The target is the chemotaxis protein CheW from Alphaproteobacteria.

Target sequence: MSGIGQVVTLGVGDERFAVPVDRVQEILDRRRIARIPNAPAHVLGVIDVRGTGVSVVDLRVVLGLPAAEEDDATRIVVLWLETGRRRAQVALRTDRVFEVAALDGDRVEDVPEAQLLNWDKRLISGIGRRQGEFVTLLDLDRLFDALPESRTADPLDA

Starting minibinder sequence: PFMELIEELKVIYQALLEKYGGDDEVRFMKIVADYARANGLSEEQTKELYREMLQVKIDFLNRRR

The predicted pose of the binder on its target:
């Protein structure tokens, strides 16, 4: 695996984001999410993934973007996270998923300071392009480090 | 040879997606793992196979719009 490699590109409104494909376990159609009472605003609830409850996070809220209603393009992207010694599964609800692709020229640049207005720079690992369009890379491990610690979200046993 | 294996599994996986509607997460991972093992694929080849099948899934879901 060399550098960033291939990514899965996601859509939120008119903005495009990317996550490393090696962190993606599955891409699901929208589905009923079991709600969690008193969850943080960005946590929609849980879904079952092969017998494991996986928290679903609203990507719009995480990024500080206005909420939107689901439609037929809405997808749930199930991800692996590694935080220290732990490996956990979480899911992102996104407006849409485009493709598995390499970024143009396999290049990623630092995010211009002016474009970090509502985005925590800890959430962004860089900016690249795909077929000429800007694509913002998410830093998944840091994105979810900011989540409230939850003992029930981590599969405790083998 | 490896490209042919990819195309072969694409056809199989596309048929499974059509039959089961894309909700068979257990079969997806098992199918890729079993196919990779049966054909002696390296870890890197298995990852590439997985990426290709993920694209198939994305395309399947997006066609339903």
């Amino acid at each position: 695996m060399s550098g960033i490699g291939q990514v899965v590109t996601l859509g939120v409104g008119d903005e495009r984001f990317a996550v490393p494909v090696d962190r993606v376990q599955e891409i699901l159609d929208r589905r009923r999410i079991a709600r969690i009472p008193n969850a943080p605003a960005h946590v929609l609830g849980v879904i079952d993934v092969r017998g494991t409850g996986v928290s679903v996070v609203d990507l719009r809220v995480v990024l500080g973007l206005p909420a939107a209603e689901e439609d037929d393009a809405t997808r749930i992207v199930v991800l692996w996270l590694e935080t220290g010694r732990r490996r956990a599964q979480v899911a992102l609800r996104t407006d849409r998923v485009f493709e598995v692709a390499a970024l143009d020229g396999d290049r990623v640049e630092d995010v211009p300071e002016a474009q970090l207005l509502n985005w925590d720079k800890r959430l962004i690992s860089g900016i690249g392009r795909r077929q000429g369009e800007f694509v913002t890379l998410l830093d998944l491990d840091r994105l979810f480090d900011a989540l409230p610690e939850s003992r029930t979200a981590d599969p405790l046993d083998a | 040879p490896f490209m042919e294996l990819i195309e072969e599994l694409k056809v199989i996986y596309q048929a499974l997606l059509e039959k089961y509607g894309g909700d068979d997460e257990v079969r997806f991972m098992k199918i890729v793992a079993d196919y990779a093992r049966a054909n002696g694929l390296s870890e890197e080849q298995t990852k590439e196979l997985y990426r290709e099948m993920l694209q198939v899934k994305i395309d399947f879901l997006n066609r339903r719009r």

All structures and binding effects described here were predicted by computation, and none is an experimental measurement.

## Variant 1: E44I

The binder replacement E44I left predicted binding about level with the parent, meaning the best design so far, here the starting sequence. Position 44 lay in the binder's third helix, where neither glutamate nor isoleucine made lasting contact with CheW. The new hydrophobic side chain apparently had nothing to bury against, and it was not kept.

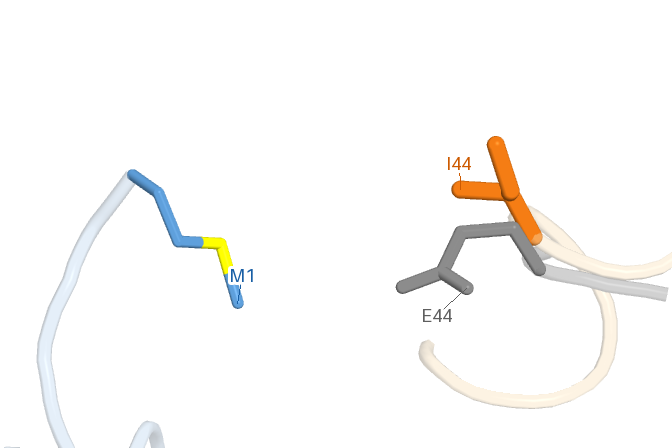
E44I is shown with target M1, with the old side chain in gray, the new one in orange and the target in blue. Each close-up shows one of several predicted models, with close polar atoms joined by dashes; some don't hold up in repeat predictions, and the text doesn't count them.

## Variant 2: E44A/Y50V/K57M

With E44A/Y50V/K57M, all in helix 3, the design was expected to be a weaker binder. In the parent, Y50 hydrogen-bonded to the backbone of target V24 and Q25, and K57 to that of target I27. The short valine made no steady contact, methionine only grazed I27, and position 44 stayed out of the interface.

Nearby, binder R51 gained packing against target V100 but lost its salt bridge to target D22, while binder L54 came away from target I27 and V100. The lost backbone bonds plausibly mattered, though no single replacement could be blamed. The parent was retained.

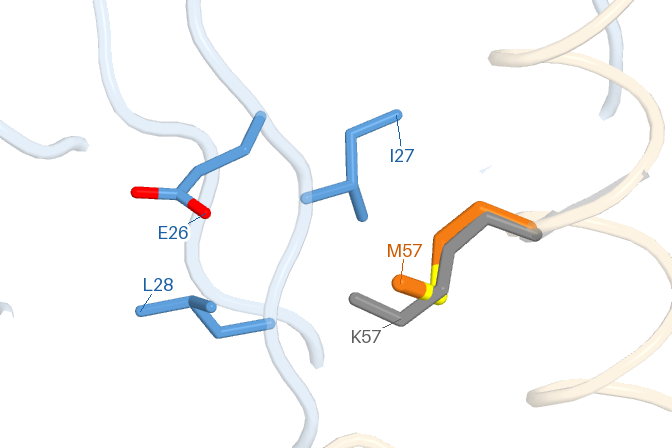
K57M is shown beside target E26, I27 and L28.

## Variant 3: R65N

R65N was expected to bind about as well as the parent. At the binder's C-terminus, arginine had only brushed target D72 and R75. Asparagine rested against D72 and hydrogen-bonded to its backbone, but chain ends are often mobile, which may explain why this added little. The replacement was not carried forward.

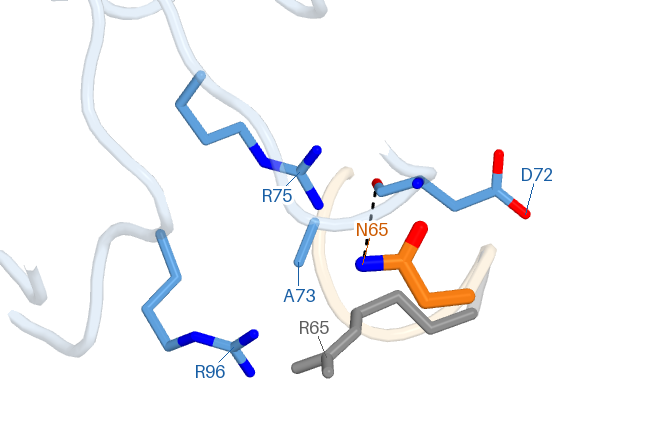
R65N is shown with target D72, A73, R75 and R96.

## Variant 4: N62M

A far weaker binder was expected from N62M. Near the end of helix 3, the parent's asparagine hydrogen-bonded to target R75 and the backbone of target V97. Its amide can both donate and accept hydrogen bonds, a role methionine cannot fill. That loss was a likely cause, but the variant could not be placed reliably on CheW, so its contacts were unknown. N62 stayed.

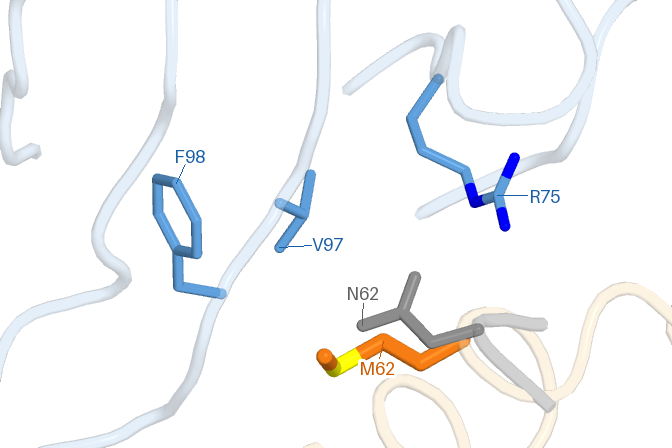
N62M is shown with target R75, V97 and F98.

## Variant 5: L61I

L61I was expected to make the design a weaker binder. The parent's leucine, in helix 3, lay against target I27, D29 and R75, with its backbone hydrogen-bonded to R75. Isoleucine kept all of this and also reached target L28, so the contacts did not explain the result. Its branching close to the backbone may have suited the helix less well. Leucine was retained.

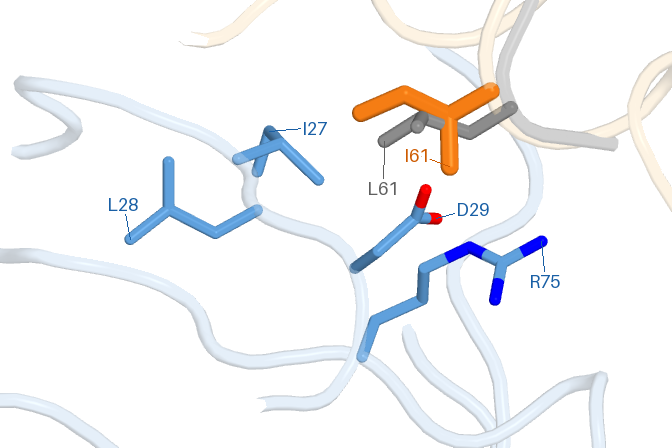
L61I is shown among target I27, L28, D29 and R75.

## Variant 6: Y50F/Q55Y/I58L

The helix 3 combination Y50F/Q55Y/I58L was expected to be a much weaker binder and was set aside. It removed the hydroxyl with which binder Y50 bonded to the target backbone. It also replaced binder Q55, which had packed against target E99 and V100 and bonded to the V100 backbone, and reshaped binder I58, which had sat against target I27, V97 and E99. With no trustworthy model of the complex, the loss could not be divided among these changes.

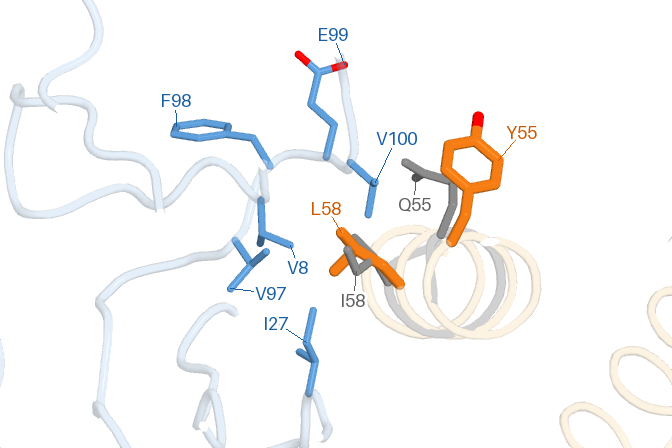
I58L and Q55Y are shown with target V8, I27 and V97 through V100.

## Variant 7: Q55R

Predicted binding was essentially unchanged by Q55R. Arginine preserved glutamine's packing against target V100 and the hydrogen bond to its backbone, while trading contact with target E99 for a hydrogen bond to target Q6. Another long hydrogen-bond donor thus seemed able to do glutamine's job. The parent kept Q55.

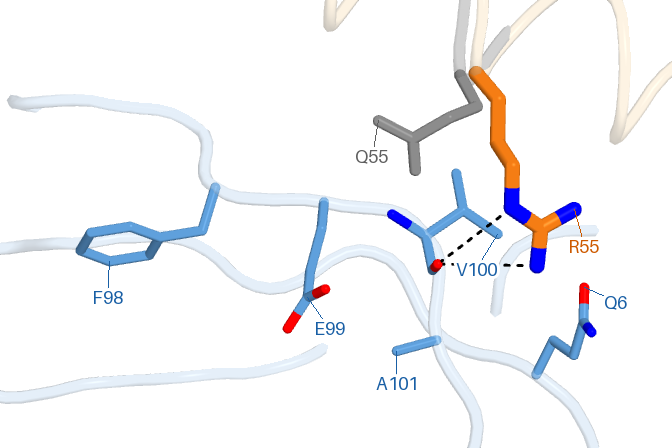
Q55R is shown with target Q6, F98, E99, V100 and A101.

## Variant 8: N62H

The N62H variant was expected to be a weaker binder. Histidine still bonded to the backbone of target V97 and added packing against target F98, but the hydrogen bond to target R75 disappeared. The penalty was milder than with methionine, consistent with histidine doing part of asparagine's polar work. Asparagine again remained in place.

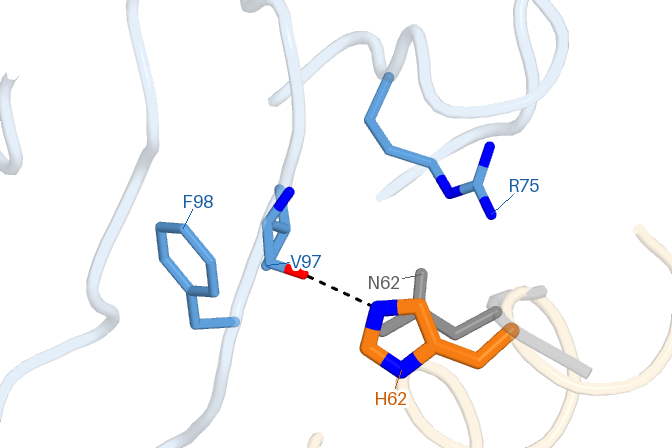
N62H is shown beside target R75, V97 and F98.

## Variant 9: L61E

L61E gave what was expected to be a far weaker binder, and it was dropped. No dependable bound arrangement emerged, so any explanation rested on the parent, where leucine touched both the hydrophobic I27 and the acidic D29 of the target. Glutamate would probably pack poorly against the former and repel the latter, even with the target's positive R75 nearby.

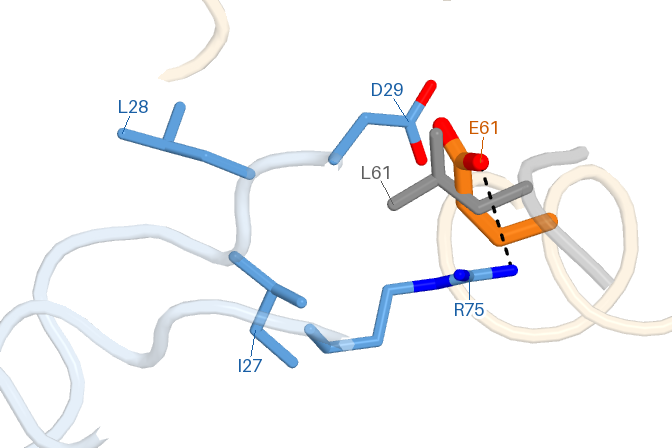
L61E is shown with target I27, L28, D29 and R75.

## Variant 10: F28M/E44L/L61S

Together, F28M/E44L/L61S were expected to produce a much weaker binder. The variant's position on CheW was uncertain. In the parent, F28 in helix 2 only skimmed target Q25 and E26, and E44 had no steady partner, whereas L61 was well packed. Shrinking that leucine to a polar serine was therefore the likeliest cause, although it was not tested alone. None of these replacements was kept.

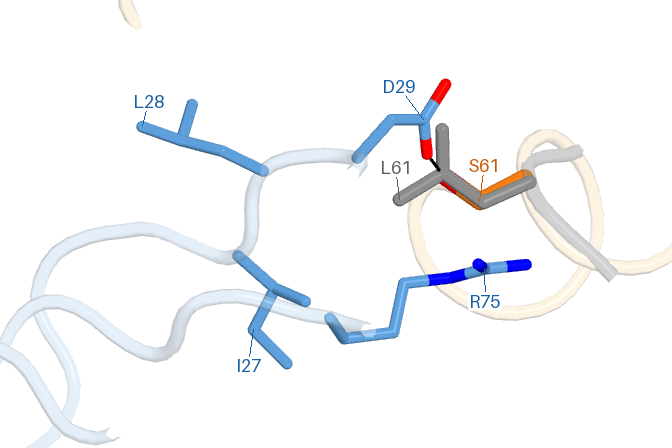
L61S is shown near target I27, L28, D29 and R75.

## Variant 11: F28D

F28D was expected to be neither a stronger nor a weaker binder. The binder's phenylalanine had made only glancing contact with target Q25 and E26, and aspartate made none that persisted. Tolerance of so large a chemical change suggested that the ring contributed little. The parent stayed as it was.

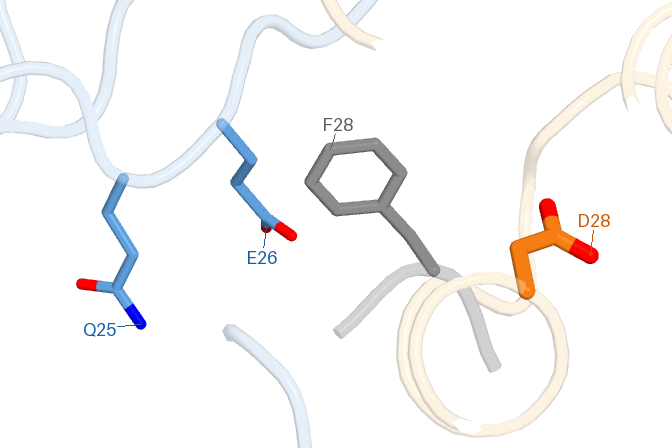
F28D is shown with target Q25 and E26.

## Variant 12: Q55L

With Q55L, a weaker binder was expected. Leucine scarcely reached target V100, losing both the hydrogen bond to its backbone and the packing against target E99. Arginine had also given up E99, but had kept the backbone bond and paid no evident price. The comparison pointed to a hydrogen-bond donor that reaches V100 as the useful feature, and glutamine was retained.

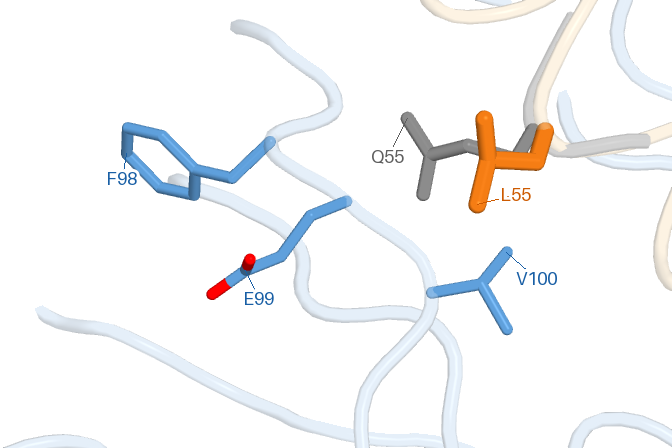
Q55L is shown beside target F98, E99 and V100.

## Variant 13: V26M

V26M made no appreciable difference to expected binding. Valine, in the binder loop preceding helix 2, had leaned on target R50, whereas methionine found no steady partner. That packing therefore appeared dispensable, but the replacement offered no advantage and was not adopted.

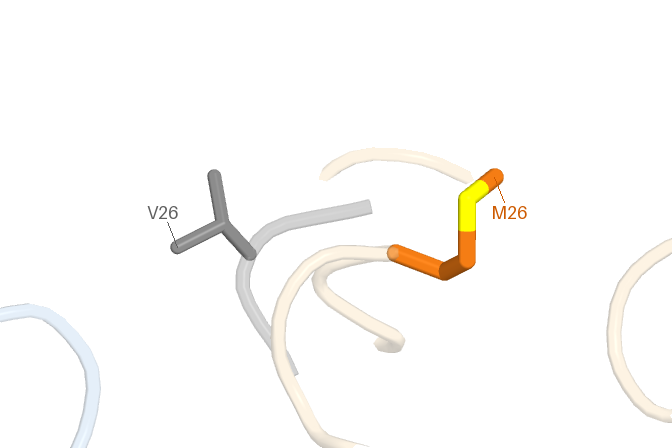
V26M is shown with the old binder laid onto the new pose and no target residue near enough to draw.

## Variant 14: G22D

G22D was expected to be a stronger binder. Glycine at this loop position had no side chain to offer and no lasting contact with CheW. The binder's new aspartate packed against target L28 and D29, hydrogen-bonded to the D29 backbone and formed a salt bridge with target R31. These interactions probably anchored the loop well enough to outweigh placing one acid near another. This variant became the parent.

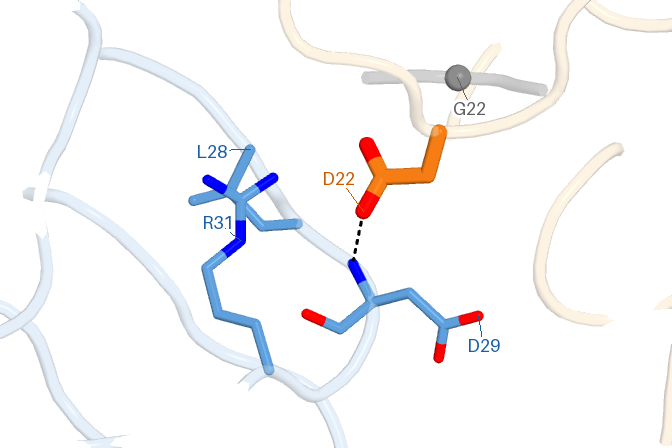
G22D is shown with target L28, D29 and R31.

## Variant 15: R27D

Adding R27D gave what was expected to be a stronger binder than the G22D parent. The binder's loop arginine had lain against target R50, bringing positive charges together. Aspartate kept the packing and formed a salt bridge instead, while binder D24 gained a hydrogen bond to the backbone of target R50. Turning repulsion into attraction was the likely benefit. The new parent carried G22D/R27D.

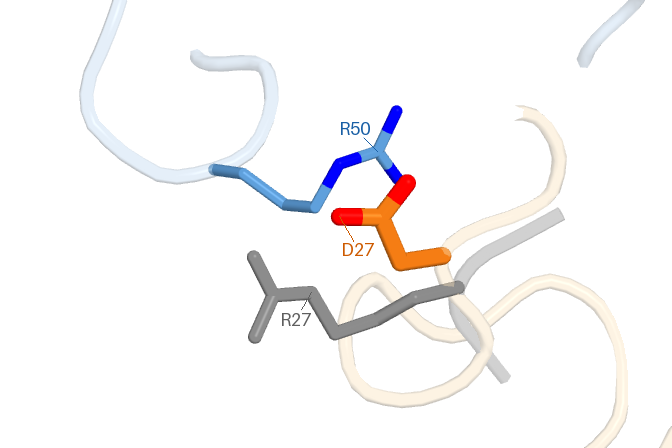
R27D is shown next to target R50.

## Variant 16: L61D

On this parent, L61D was expected to yield a weaker binder. The hydrogen bond from the binder backbone to target R75 survived, but leucine's packing against target I27, L28, D29 and R75 was gone, and the new carboxylate sat close to that of D29.

Binder D22 also lost its packing on target L28 and D29 and its bond to the D29 backbone, and now faced that residue's negative charge. New packing of binder D24 on target R31 and binder Q55 on target V100 evidently did not compensate. As with glutamate, an acid seemed ill suited here, and L61 stayed.

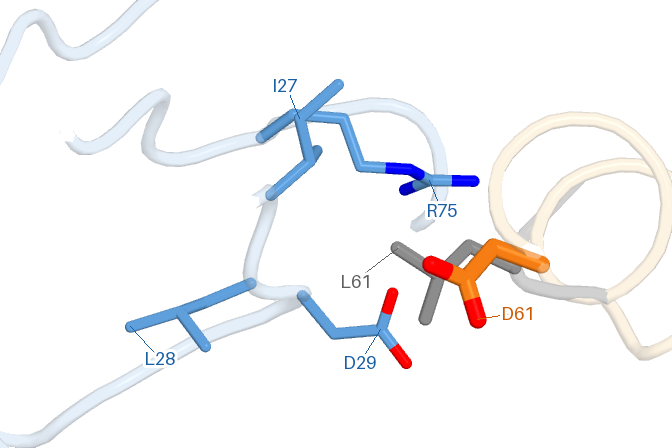
L61D is shown among target I27, L28, D29 and R75.

## Variant 17: D23S/F28L/Y50F

A stronger binder was expected from D23S/F28L/Y50F. In the binder loop, S23 lightly touched target R50, where aspartate had made no steady contact. In helix 2, binder F28 had packed against target E26 in this parent, while leucine only grazed target Q25. In helix 3, binder F50 exchanged tyrosine's bond to the backbone of target V24 for packing against target V24 and Q25.

The gain could not be assigned to any one replacement, though it showed that the tyrosine hydroxyl was dispensable in this setting. All three joined G22D/R27D in the parent.

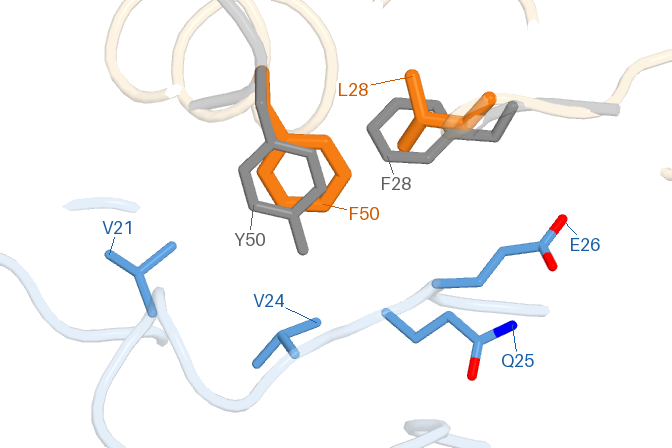
Y50F and F28L are shown with target V21, V24, Q25 and E26.

## Variant 18: D27Q/L28H/Q55F

D27Q/L28H/Q55F was expected to be a far weaker binder. Binder Q27 still lay against target R50 but could not form the salt bridge. Binder F55 hardly met target V100, giving up the bond to its backbone and the packing on target E99. Binder H28 did gain a hydrogen bond to the backbone of target Q25 and packing against target E26.

Elsewhere, binder D24 moved clear of the like-charged target D48 but lost its bond to the target R50 backbone, and binder F50 left target V24. The losses at positions 27 and 55 agreed with the earlier single replacements, though their shares were unknown. The parent was kept.

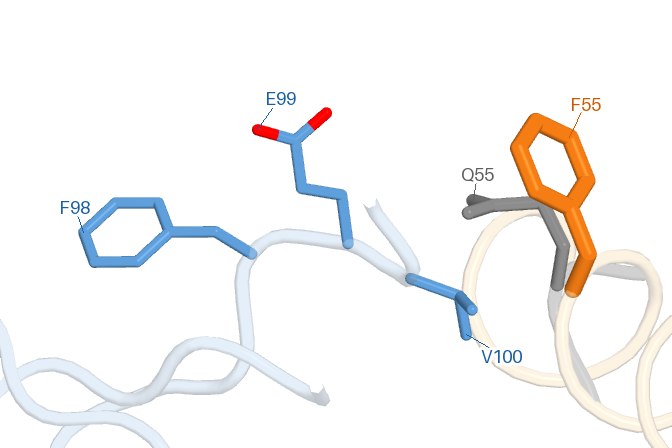
Q55F is shown with target F98, E99 and V100.

## Variant 19: R51I

R51I was expected to bind much like the parent. In helix 3, arginine had packed against target Q6 and V21, hydrogen-bonded to Q6 and formed a salt bridge with target D22. Isoleucine offered only packing, against target Q6, V21 and V100, and binder F50 lost its packing on target V24 and Q25. Added hydrophobic contact may have offset these losses. The replacement was not carried forward.

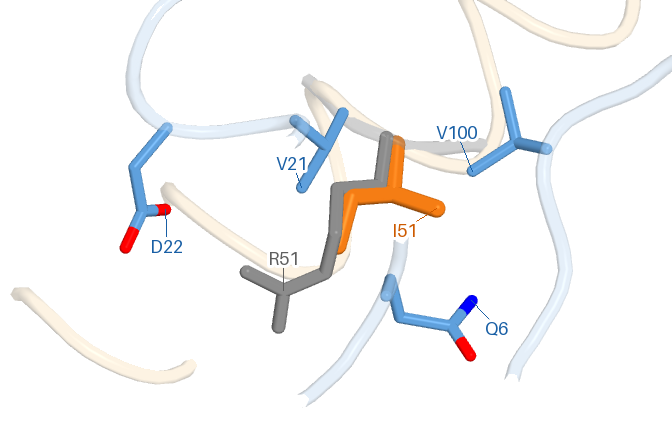
R51I is shown with target Q6, V21, D22 and V100.

## The best design and what CheW favors

The best design overall was variant 17, carrying G22D/D23S/R27D/F28L/Y50F. It was expected to be a far stronger binder than the starting design, and its interface was modelled with confidence.

Final sequence: PFMELIEELKVIYQALLEKYGDSDEVDLMKIVADYARANGLSEEQTKELFREMLQVKIDFLNRRR

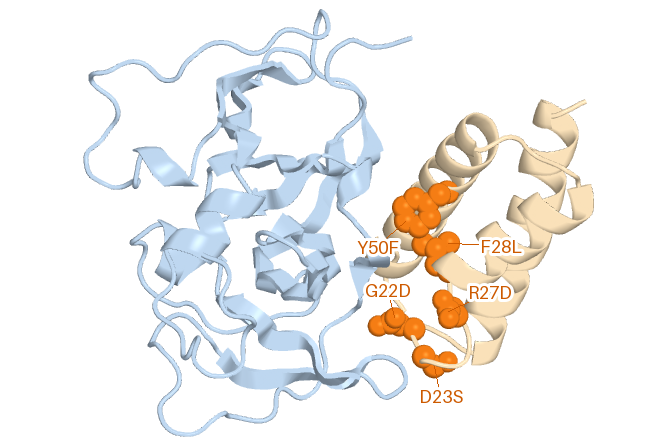
The whole final complex is shown with the target in pale blue, the binder in pale orange and the side chains that differ from the start as orange spheres.

The predictions favored a third helix that combined hydrophobic packing with hydrogen bonds to CheW's strands. Binder L54, I58 and L61 gathered around target I27, although only position 61 was varied alone. Leucine was preferred there, even over isoleucine. Position 62 favored asparagine, linking target R75 and the V97 backbone, and position 55 favored a long donor, glutamine or arginine, that reached the target V100 backbone. Binder K57 bonded to the target I27 backbone and binder F50 lay on target V24 and Q25, but neither contribution was isolated.

In the binder loop, the predictions favored aspartates at positions 22 and 27, facing target R31 and R50. Binder positions 26, 28, 44, 51 and 65 tolerated the single replacements tried. For predicted binding, the things to avoid were a positive charge at 27, an acid at 61, and side chains at 55 or 62 that gave up their hydrogen bonds to the target.